# Nanobody mutants against PurS

The target is the phosphoribosylformylglycinamidine synthase subunit PurS, from the Terrabacteria group.

Target sequence: MEETFSVRVDVMLRQEINDPQGLAIANGLRELGYHEVSKVRAGKRIDLQLRAENAEDAITKADSMASSLLANLVIEDYSITLI

Starting nanobody, numbered sequentially along the chain: QVQLVESGGGSVQAGGSLRLSCAASGNISIIRTLGWFRQAPGKEREGVAALYTNNGNTYYADSVKGRFTVSLDNAKNTVYLQMNSLKPEDTALYYCAAARGTYDGPWAFLKIYDYWGQGTQVTVSA

The predicted pose of the binder on its target:
């Protein structure tokens, strides 16, 4: 019997990879007067629903989706949360 | 492709110590979780410890907390399992495993680990 699970996949650039969007955000915040900002990293939160037999099956399927499509493992990390 | 080779197993008396090593080679840049599992005869494979390579966070099975320590030597691409205060119930075939993501909570789900070593035997006599 399959149930519907909600899964969150967070995708971020690896720490050693330059993040131009994060840099632009940090610069913008400093121009607005938030001089306490030293570093900004930006990424993607991907919330999806999928059918699976149980929680482990849901995570396993989402892991396959993340490694196949949602993240580029050369430059990105992903983290999976069952929500 | 990632290859994992365990070593350091052997026989020891109860109360003794062993350090297992797992050398990783191949396309290791895609690995984000390194884990240790074990399987005693007639029992299911179970999680022992895991380490996330991005932040260094570690996780342990309750049965080994305080006795076992997982660590990573990035320069050698080698993960270690230091096993202290060994008990006869720690006797098992120990496996190194690797996963491409990190996971909030389920570090011990076998199916999230894509790469496995062939195992190294640990035998603890009374």
């Amino acid at each position: 019997m399959e149930e519907t699970f909600s899964v969150r996949v967070d995708v971020m650039l690896r720490q050693e990879i330059n993040d131009p969007q994060g840099l632009a955000i940090a610069n913008g915040l400093r121009e607005l007067g938030y001089h306490e900002v030293s570093k900004v990293r930006a990424g993607k939160r991907i919330d999806l629903q999928l059918r699976a037999e149980n929680a482990e099956d849901a995570i396993t399927k989402a892991d396959s989706m993340a490694s196949s499509l949602l993240a580029n493992l050369v430059i990105e990390d992903y983290s999976i949360t069952l929500i | 492709q990632v290859q994992l080779v365990e070593s350091g197993g052997g026989s020891v008396q109860a109360g003794g110590s062993l350090r297992l090593s797992c050398a990783a080679s191949g396309n290791i840049s895609i690995i984000r979780t390194l884990g240790w599992f074990r399987q005693a005869p007639g029992k299911e494979r179970e999680g022992v410890a895991a380490l996330y390579t991005n932040n260094g966070n570690t996780y342990y099975a309750d049965s080994v907390k305080g006795r076992f320590t997982v660590s990573l030597d990035n320069a050698k691409n080698t993960v270690y399992l230091q096993m202290n205060s060994l008990k006869p119930e720690d006797t098992a075939l120990y496996y190194c495993a690797a996963a491409r993501g990190t996971y909030d909570g389920p570090w011990a789900f076998l199916k999230i680990y894509d790469y496995w070593g062939q195992g190294t035997q640990v035998t603890v006599s009374a």

All structures and changes in binding described here come from computational prediction rather than laboratory measurement.

## I112L

With the binder swap I112L, the modelled interaction is weaker than in the template, the best design so far (here the starting nanobody). Ile112, in CDR3, only grazes the target's helical residues Ile59, Thr60 and Asp63. The mutant cannot be placed reliably, and these light contacts do not explain why. Swaps are carried forward only when they improve on the template, so this one is dropped.

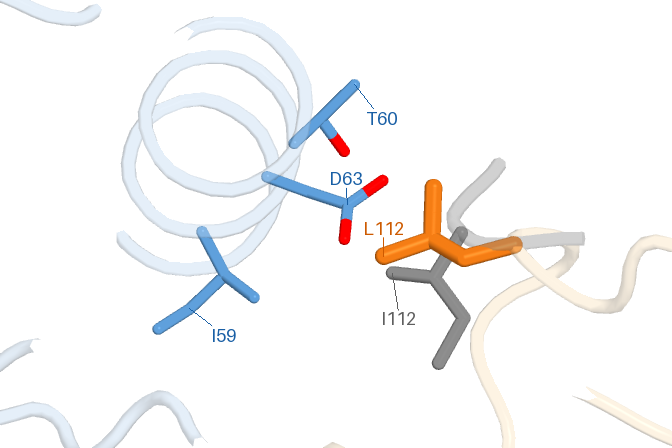
I112L beside target Ile59, Thr60 and Asp63, with the old side chain in gray, the new one in orange and target residues in blue. Dashes in these pictures mark polar contacts in a single prediction; a bond that most other predictions lack is treated as absent in the text.

## R100L

R100L makes the modelled interface deteriorate sharply. In the template, CDR3 residue Arg100 rests against Leu73 in a target loop. Leucine might seem a natural partner for another leucine, yet no dependable binding mode emerges, suggesting that hydrophobicity alone is insufficient here.

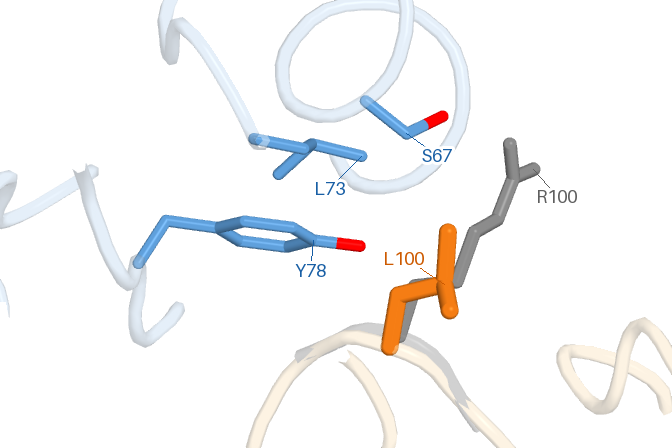
R100L with target Ser67, Leu73 and Tyr78.

## R32K, R100H and L110D

Together, R32K, R100H and L110D weaken the modelled interaction. Arg32, in CDR1, forms a salt bridge with target Asp77 and hydrogen bonds to the backbone of Leu73 and Glu76, despite the like charge of target Arg14 nearby. Lysine keeps the charge but offers fewer hydrogen-bonding options. The mutant's placement is uncertain, and this change cannot be separated from the two in CDR3.

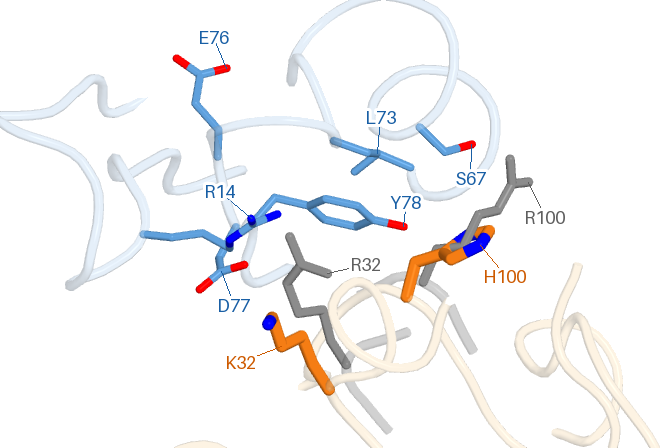
R32K and R100H with target Arg14, Ser67, Leu73, Glu76, Asp77 and Tyr78.

## R32L and G101Y

The modelled interaction gets much weaker with R32L and G101Y. Leucine cannot supply Arg32's salt bridge or side-chain hydrogen bonds. In CDR3, Gly101 sits just within reach of target Asp63 and Tyr78, where a tyrosine ring may not fit. Either swap could account for the lack of a well-defined complex.

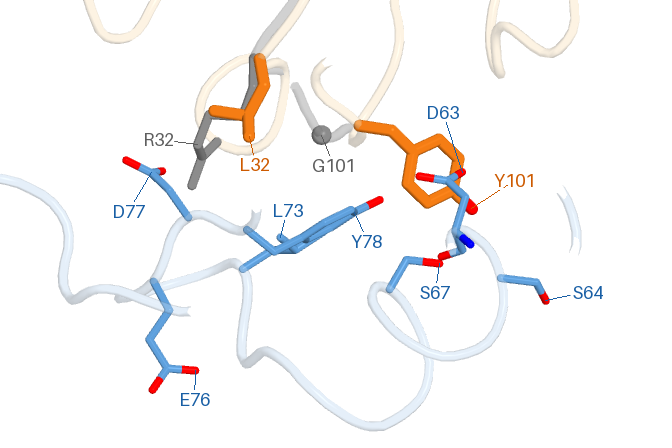
R32L and G101Y, overlaid on the template's pose, with target Asp63, Ser67, Leu73, Asp77 and Tyr78.

## S29N, Y103R and D114E

Combining S29N, Y103R and D114E causes a large deterioration of the modelled interface. Binder Tyr103 hydrogen-bonds to target Asp63 and lies against both it and Ile80. Arginine could pair with the aspartate, but lacks the aromatic ring. Glu114 retains a negative charge that the template holds near Asp63, and Ser29 is peripheral. With no reliable structure, the cause remains open.

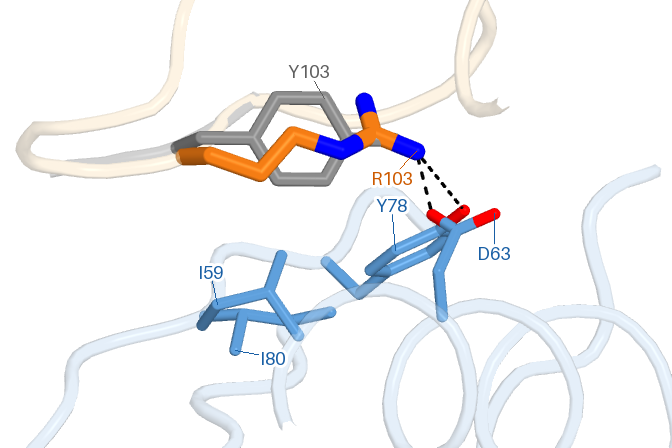
Y103R with target Ile59, Asp63, Tyr78 and Ile80.

## S29G, R32K and K111R

The mutant carrying S29G, R32K and K111R has a far weaker modelled interaction and no settled orientation. In the template, Ser29 brushes target Arg14, and Lys111 of CDR3 leans on target Thr60. Although both basic positions keep their charge, lysine may fail to reproduce Arg32's hydrogen bonds, and glycine may loosen CDR1.

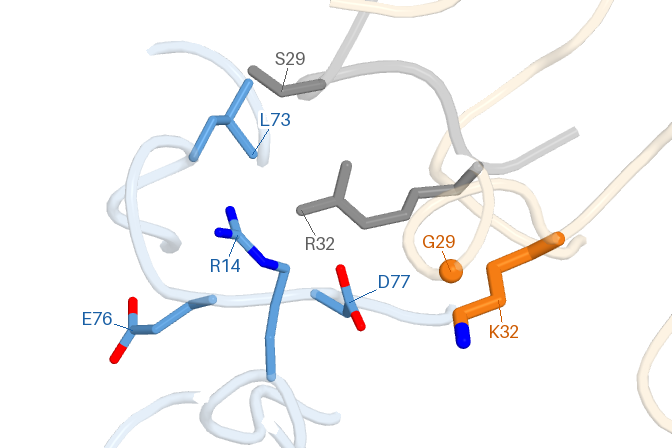
R32K and S29G with target Arg14, Leu73, Glu76 and Asp77.

## I30A, R32D and N54R

I30A, R32D and N54R greatly weaken the modelled interaction. Alanine shortens the CDR1 side chain that covers target Leu73, while Asp32 puts a negative charge where arginine paired with target Asp77. Asn54, in CDR2, only skims Asp77, and arginine there does not rescue the mutant, whose position becomes uncertain.

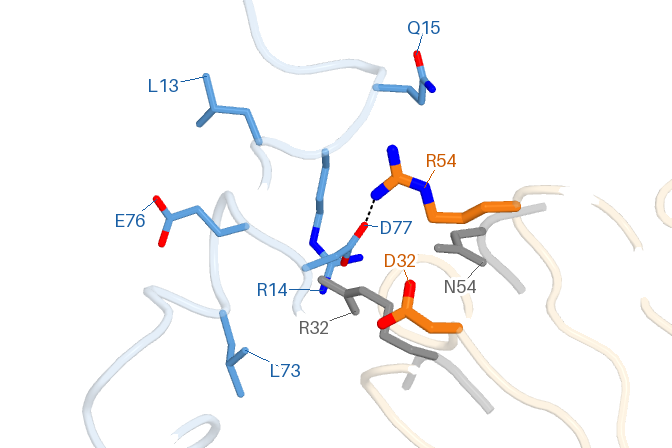
R32D and N54R with target Arg14, Leu73, Glu76 and Asp77.

## R32K and Y103W

With R32K and Y103W, the modelled interface deteriorates severely. Tryptophan is bulkier than tyrosine and lacks its hydroxyl, so it may fit poorly against target Asp63 and Ile80. The Arg32 network is altered at the same time, and no trustworthy complex is available to distinguish the effects.

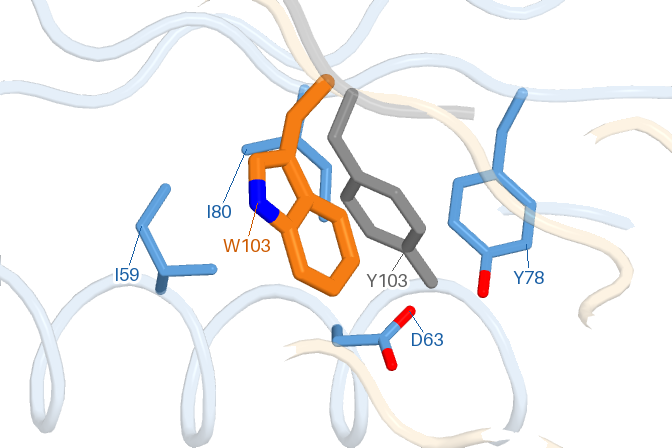
Y103W with target Ile59, Asp63, Tyr78 and Ile80.

## S29D

S29D leaves the modelled interaction essentially unchanged. Like serine, aspartate at this CDR1 position makes only glancing contact with target Arg14. The opposite charges form no salt bridge, and the template keeps Ser29.

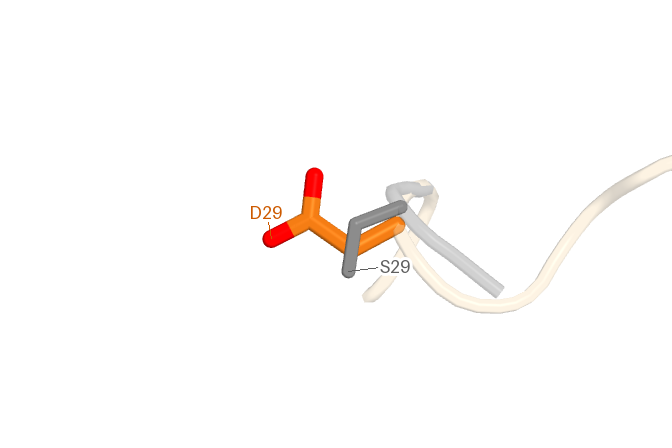
S29D, with no target residue close enough to be drawn.

## R100I

A much weaker modelled interaction follows R100I. The template's contact between Arg100 and target Leu73 gives way to an unresolved binding mode. As with leucine, a branched aliphatic side chain fares badly, perhaps because the site prefers a flat, polar group.

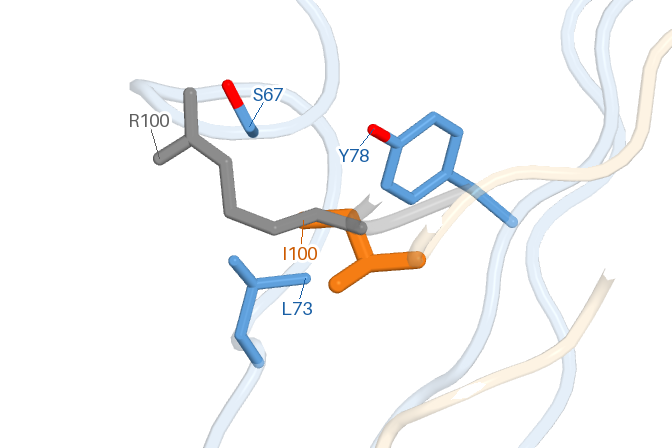
R100I with target Ser67, Leu73 and Tyr78.

## I28L and R32N

I28L and R32N together make the modelled interface far worse, leaving the binder without a clear placement. Binder Ile28 has no consistent target contact, so R32N is the likelier cause, though it is not isolated. Asparagine is neutral and probably too short to link target Asp77 with the nearby backbone.

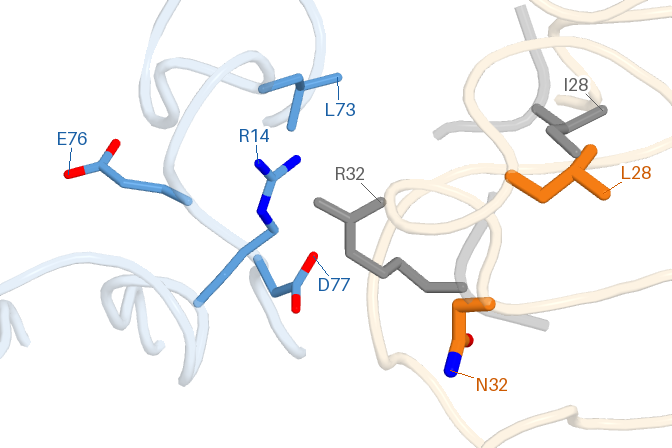
R32N and I28L with target Arg14, Leu73, Glu76 and Asp77.

## L110D

On its own, L110D weakens the modelled interaction. Leu110, in CDR3, lightly touches target Glu56, whereas aspartate makes no persistent contact. An added negative charge near this acidic helix may be unfavorable, or the leucine may help shape the loop. This swap could also have contributed to the earlier triple mutant's decline.

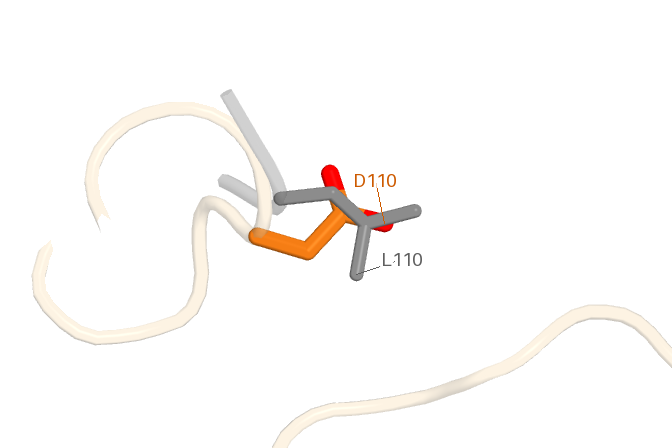
L110D, with no target residue near enough to be shown.

## R32L and Y103F

The modelled interface deteriorates steeply with R32L and Y103F, and no credible arrangement is found. Phenylalanine retains the ring that meets target Ile80 but lacks the hydroxyl for bonding to Asp63. Leucine removes Arg32's polar anchoring, so both sites lose hydrogen-bonding capacity at once.

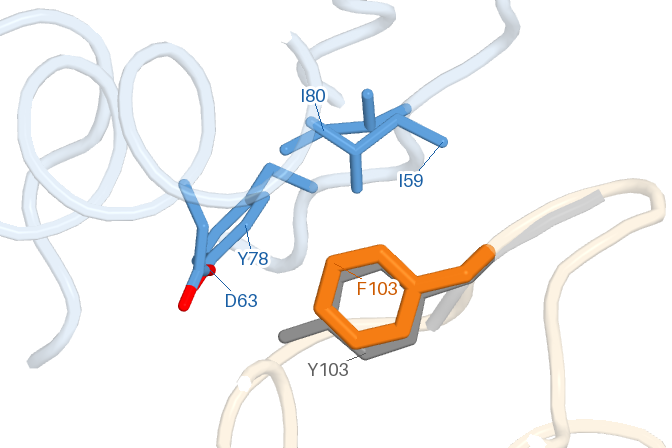
Y103F with target Ile59, Asp63, Tyr78 and Ile80.

## T102R and D104S

T102R with D104S gives a much weaker modelled interaction. In the template, this CDR3 segment pairs with a target strand: the backbone of Thr102 bonds to those of Tyr78 and Ile80, and that of Asp104 to Ile80. Thr102 also hydrogen-bonds to target Ser79, and Asp104 rests on Thr81. The mutant's docking is uncertain, possibly because the new side chains disturb this pairing.

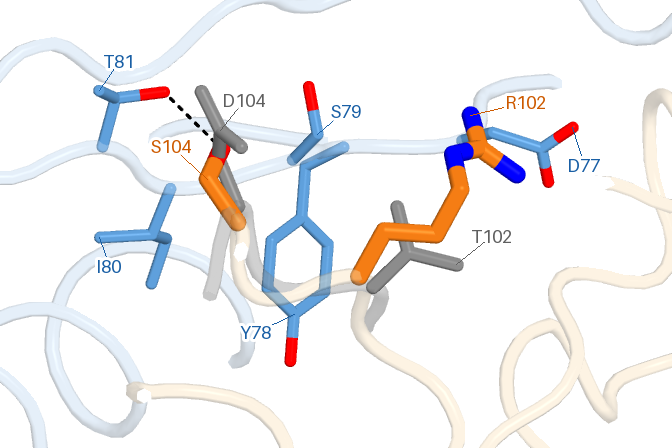
T102R and D104S along target Asp77, Tyr78, Ser79, Ile80 and Thr81.

## R32N, T102R and I112G

The combination of R32N, T102R and I112G also weakens the modelled interaction greatly. It removes the charge facing target Asp77, puts a long side chain into the strand-pairing segment, and strips away a hydrophobic group near target Ile59. No reliable complex results, and the loss cannot be assigned to one swap.

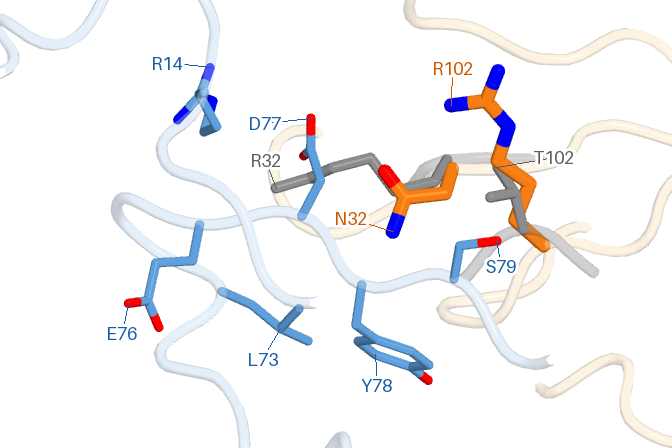
T102R and R32N, overlaid on the template's pose, with target Leu73, Glu76, Asp77, Tyr78 and Ser79.

## I30F, T102S and P106K

After I30F, T102S and P106K, the modelled interface is about as good as before. Ser102 preserves the backbone bonds to target Tyr78 and Ile80, and touches Ser79 without hydrogen-bonding to it. Lys106 lies against target Ile59, as proline did. Phe30 gives up target Leu73 and merely grazes Arg14.

Elsewhere, Arg32 loses its bonds to the target backbone and Arg100 leaves Leu73, while Tyr103 and Phe109 gain contacts with target Ile59 and Ala55, respectively. Gains along the helix may offset losses at the loop. The template is retained.

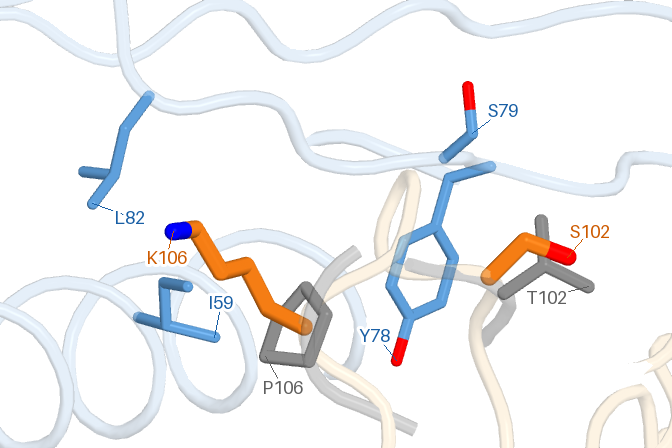
T102S and P106K with target Ile59, Tyr78 and Ser79.

## D114A

D114A strengthens the modelled interaction. Asp114, in CDR3, sits close to the similarly charged target Asp63, whereas alanine has no lasting target contact. The benefit therefore probably comes from relieving repulsion. This mutant becomes the template.

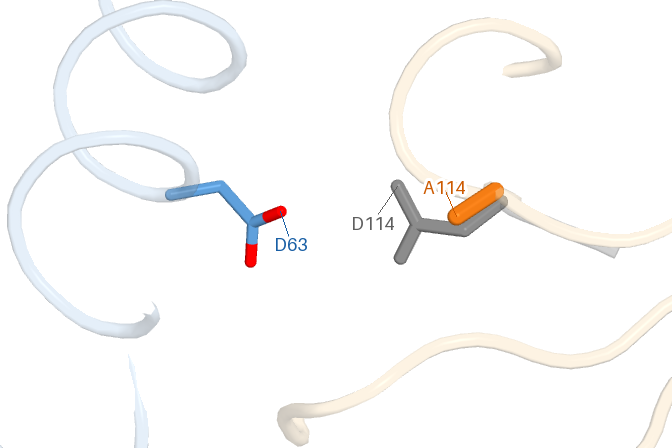
D114A with target Asp63.

## R100H and I112L

Adding R100H and I112L improves the modelled interface. Arg100 in the current template contacts target Ser67 and Leu73; histidine keeps both and adds Tyr78, plausibly helped by its flat, polar ring. Leu112 settles against target Ile59 and Asp63, which isoleucine only brushed, although binder Phe109 loses Ile59.

I112L alone was unfavorable in the starting design, so its effect may depend on His100 or Ala114, or histidine may supply the gain. Both swaps are carried forward.

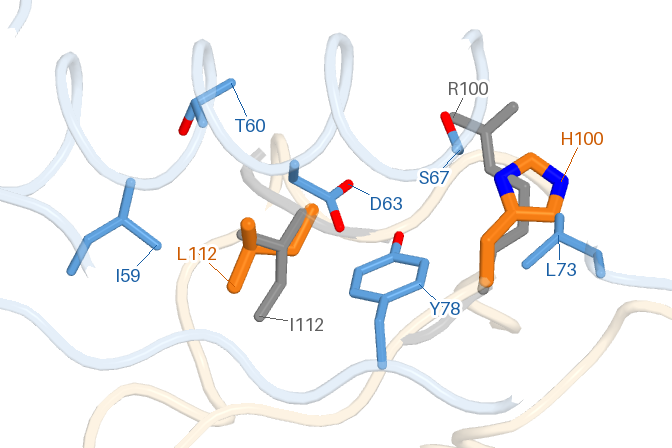
R100H and I112L with target Ile59, Thr60, Asp63, Ser67, Leu73 and Tyr78.

## S29V, F109Y and K111R

The modelled interaction gets stronger with S29V, F109Y and K111R. Arg111 keeps lysine's contact with target Thr60 and adds a hydrogen bond to it, along with a salt bridge to Asp57. Tyr109 lies against target Glu56 as phenylalanine did, and Val29 remains marginal, skimming target Arg14, Leu73 and now Val74.

Arginine's new bonds are the most plausible explanation, although no mutant isolates them. K111R also appeared in a much poorer mutant, but there it accompanied S29G and R32K. All three present swaps are kept.

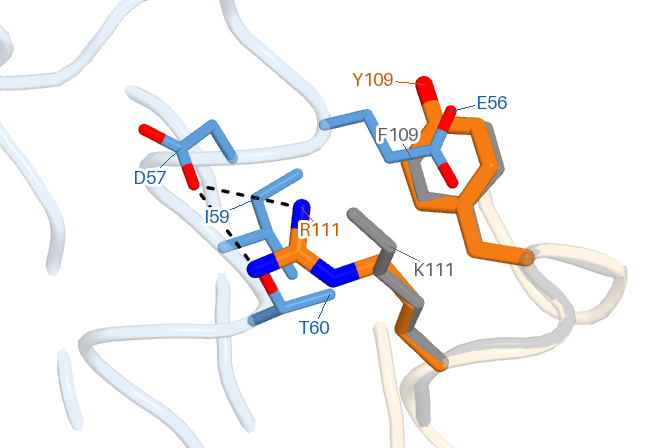
K111R and F109Y with target Glu56, Asp57, Ile59 and Thr60.

## The resulting design

The best design carries S29V, R100H, F109Y, K111R, I112L and D114A. Its modelled interaction is far stronger than that of the starting nanobody, and its interface is predicted with confidence.

Final sequence: QVQLVESGGGSVQAGGSLRLSCAASGNIVIIRTLGWFRQAPGKEREGVAALYTNNGNTYYADSVKGRFTVSLDNAKNTVYLQMNSLKPEDTALYYCAAAHGTYDGPWAYLRLYAYWGQGTQVTVSA

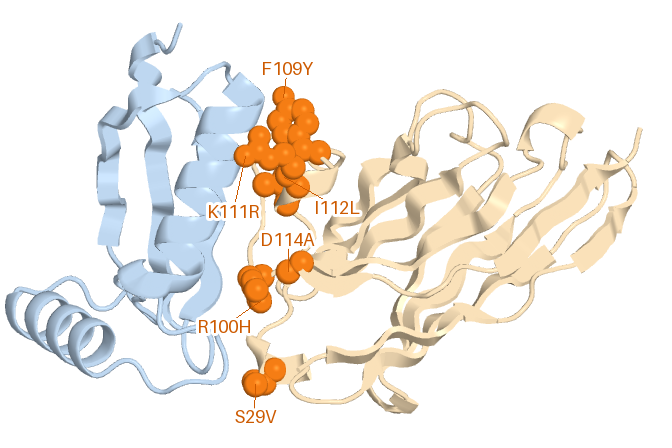
The final complex, with the target in pale blue, the binder in pale orange and side chains that differ from the start as orange spheres.

## What the predictions favor

Along the target strand, the predictions favor backbone pairing of binder residues 101–104 with Tyr78 and Ile80. The models support glycine at 101, a small threonine or serine at 102, and aspartate at 104 against target Thr81. Tyr103 links this strand to the helix through target Ile80 and Asp63.

Around the target loop, they favor Arg32 for bonding to Asp77 and the neighboring backbone, with Ile30 against Leu73. Every mutant replacing Arg32 or Tyr103 fares worse, though each carries other swaps too. Position 100 suits a flat, polar group, with histidine reaching target Ser67, Leu73 and Tyr78.

Along the acidic target helix, the preferred set is Arg111 facing Asp57 and Thr60, an aromatic residue at 109 against Glu56, and Pro106 and Leu112 against Ile59, the leucine being supported only alongside His100 and Ala114. The clearest features to avoid are aspartate at binder positions 110 and 114, and leucine or isoleucine at 100.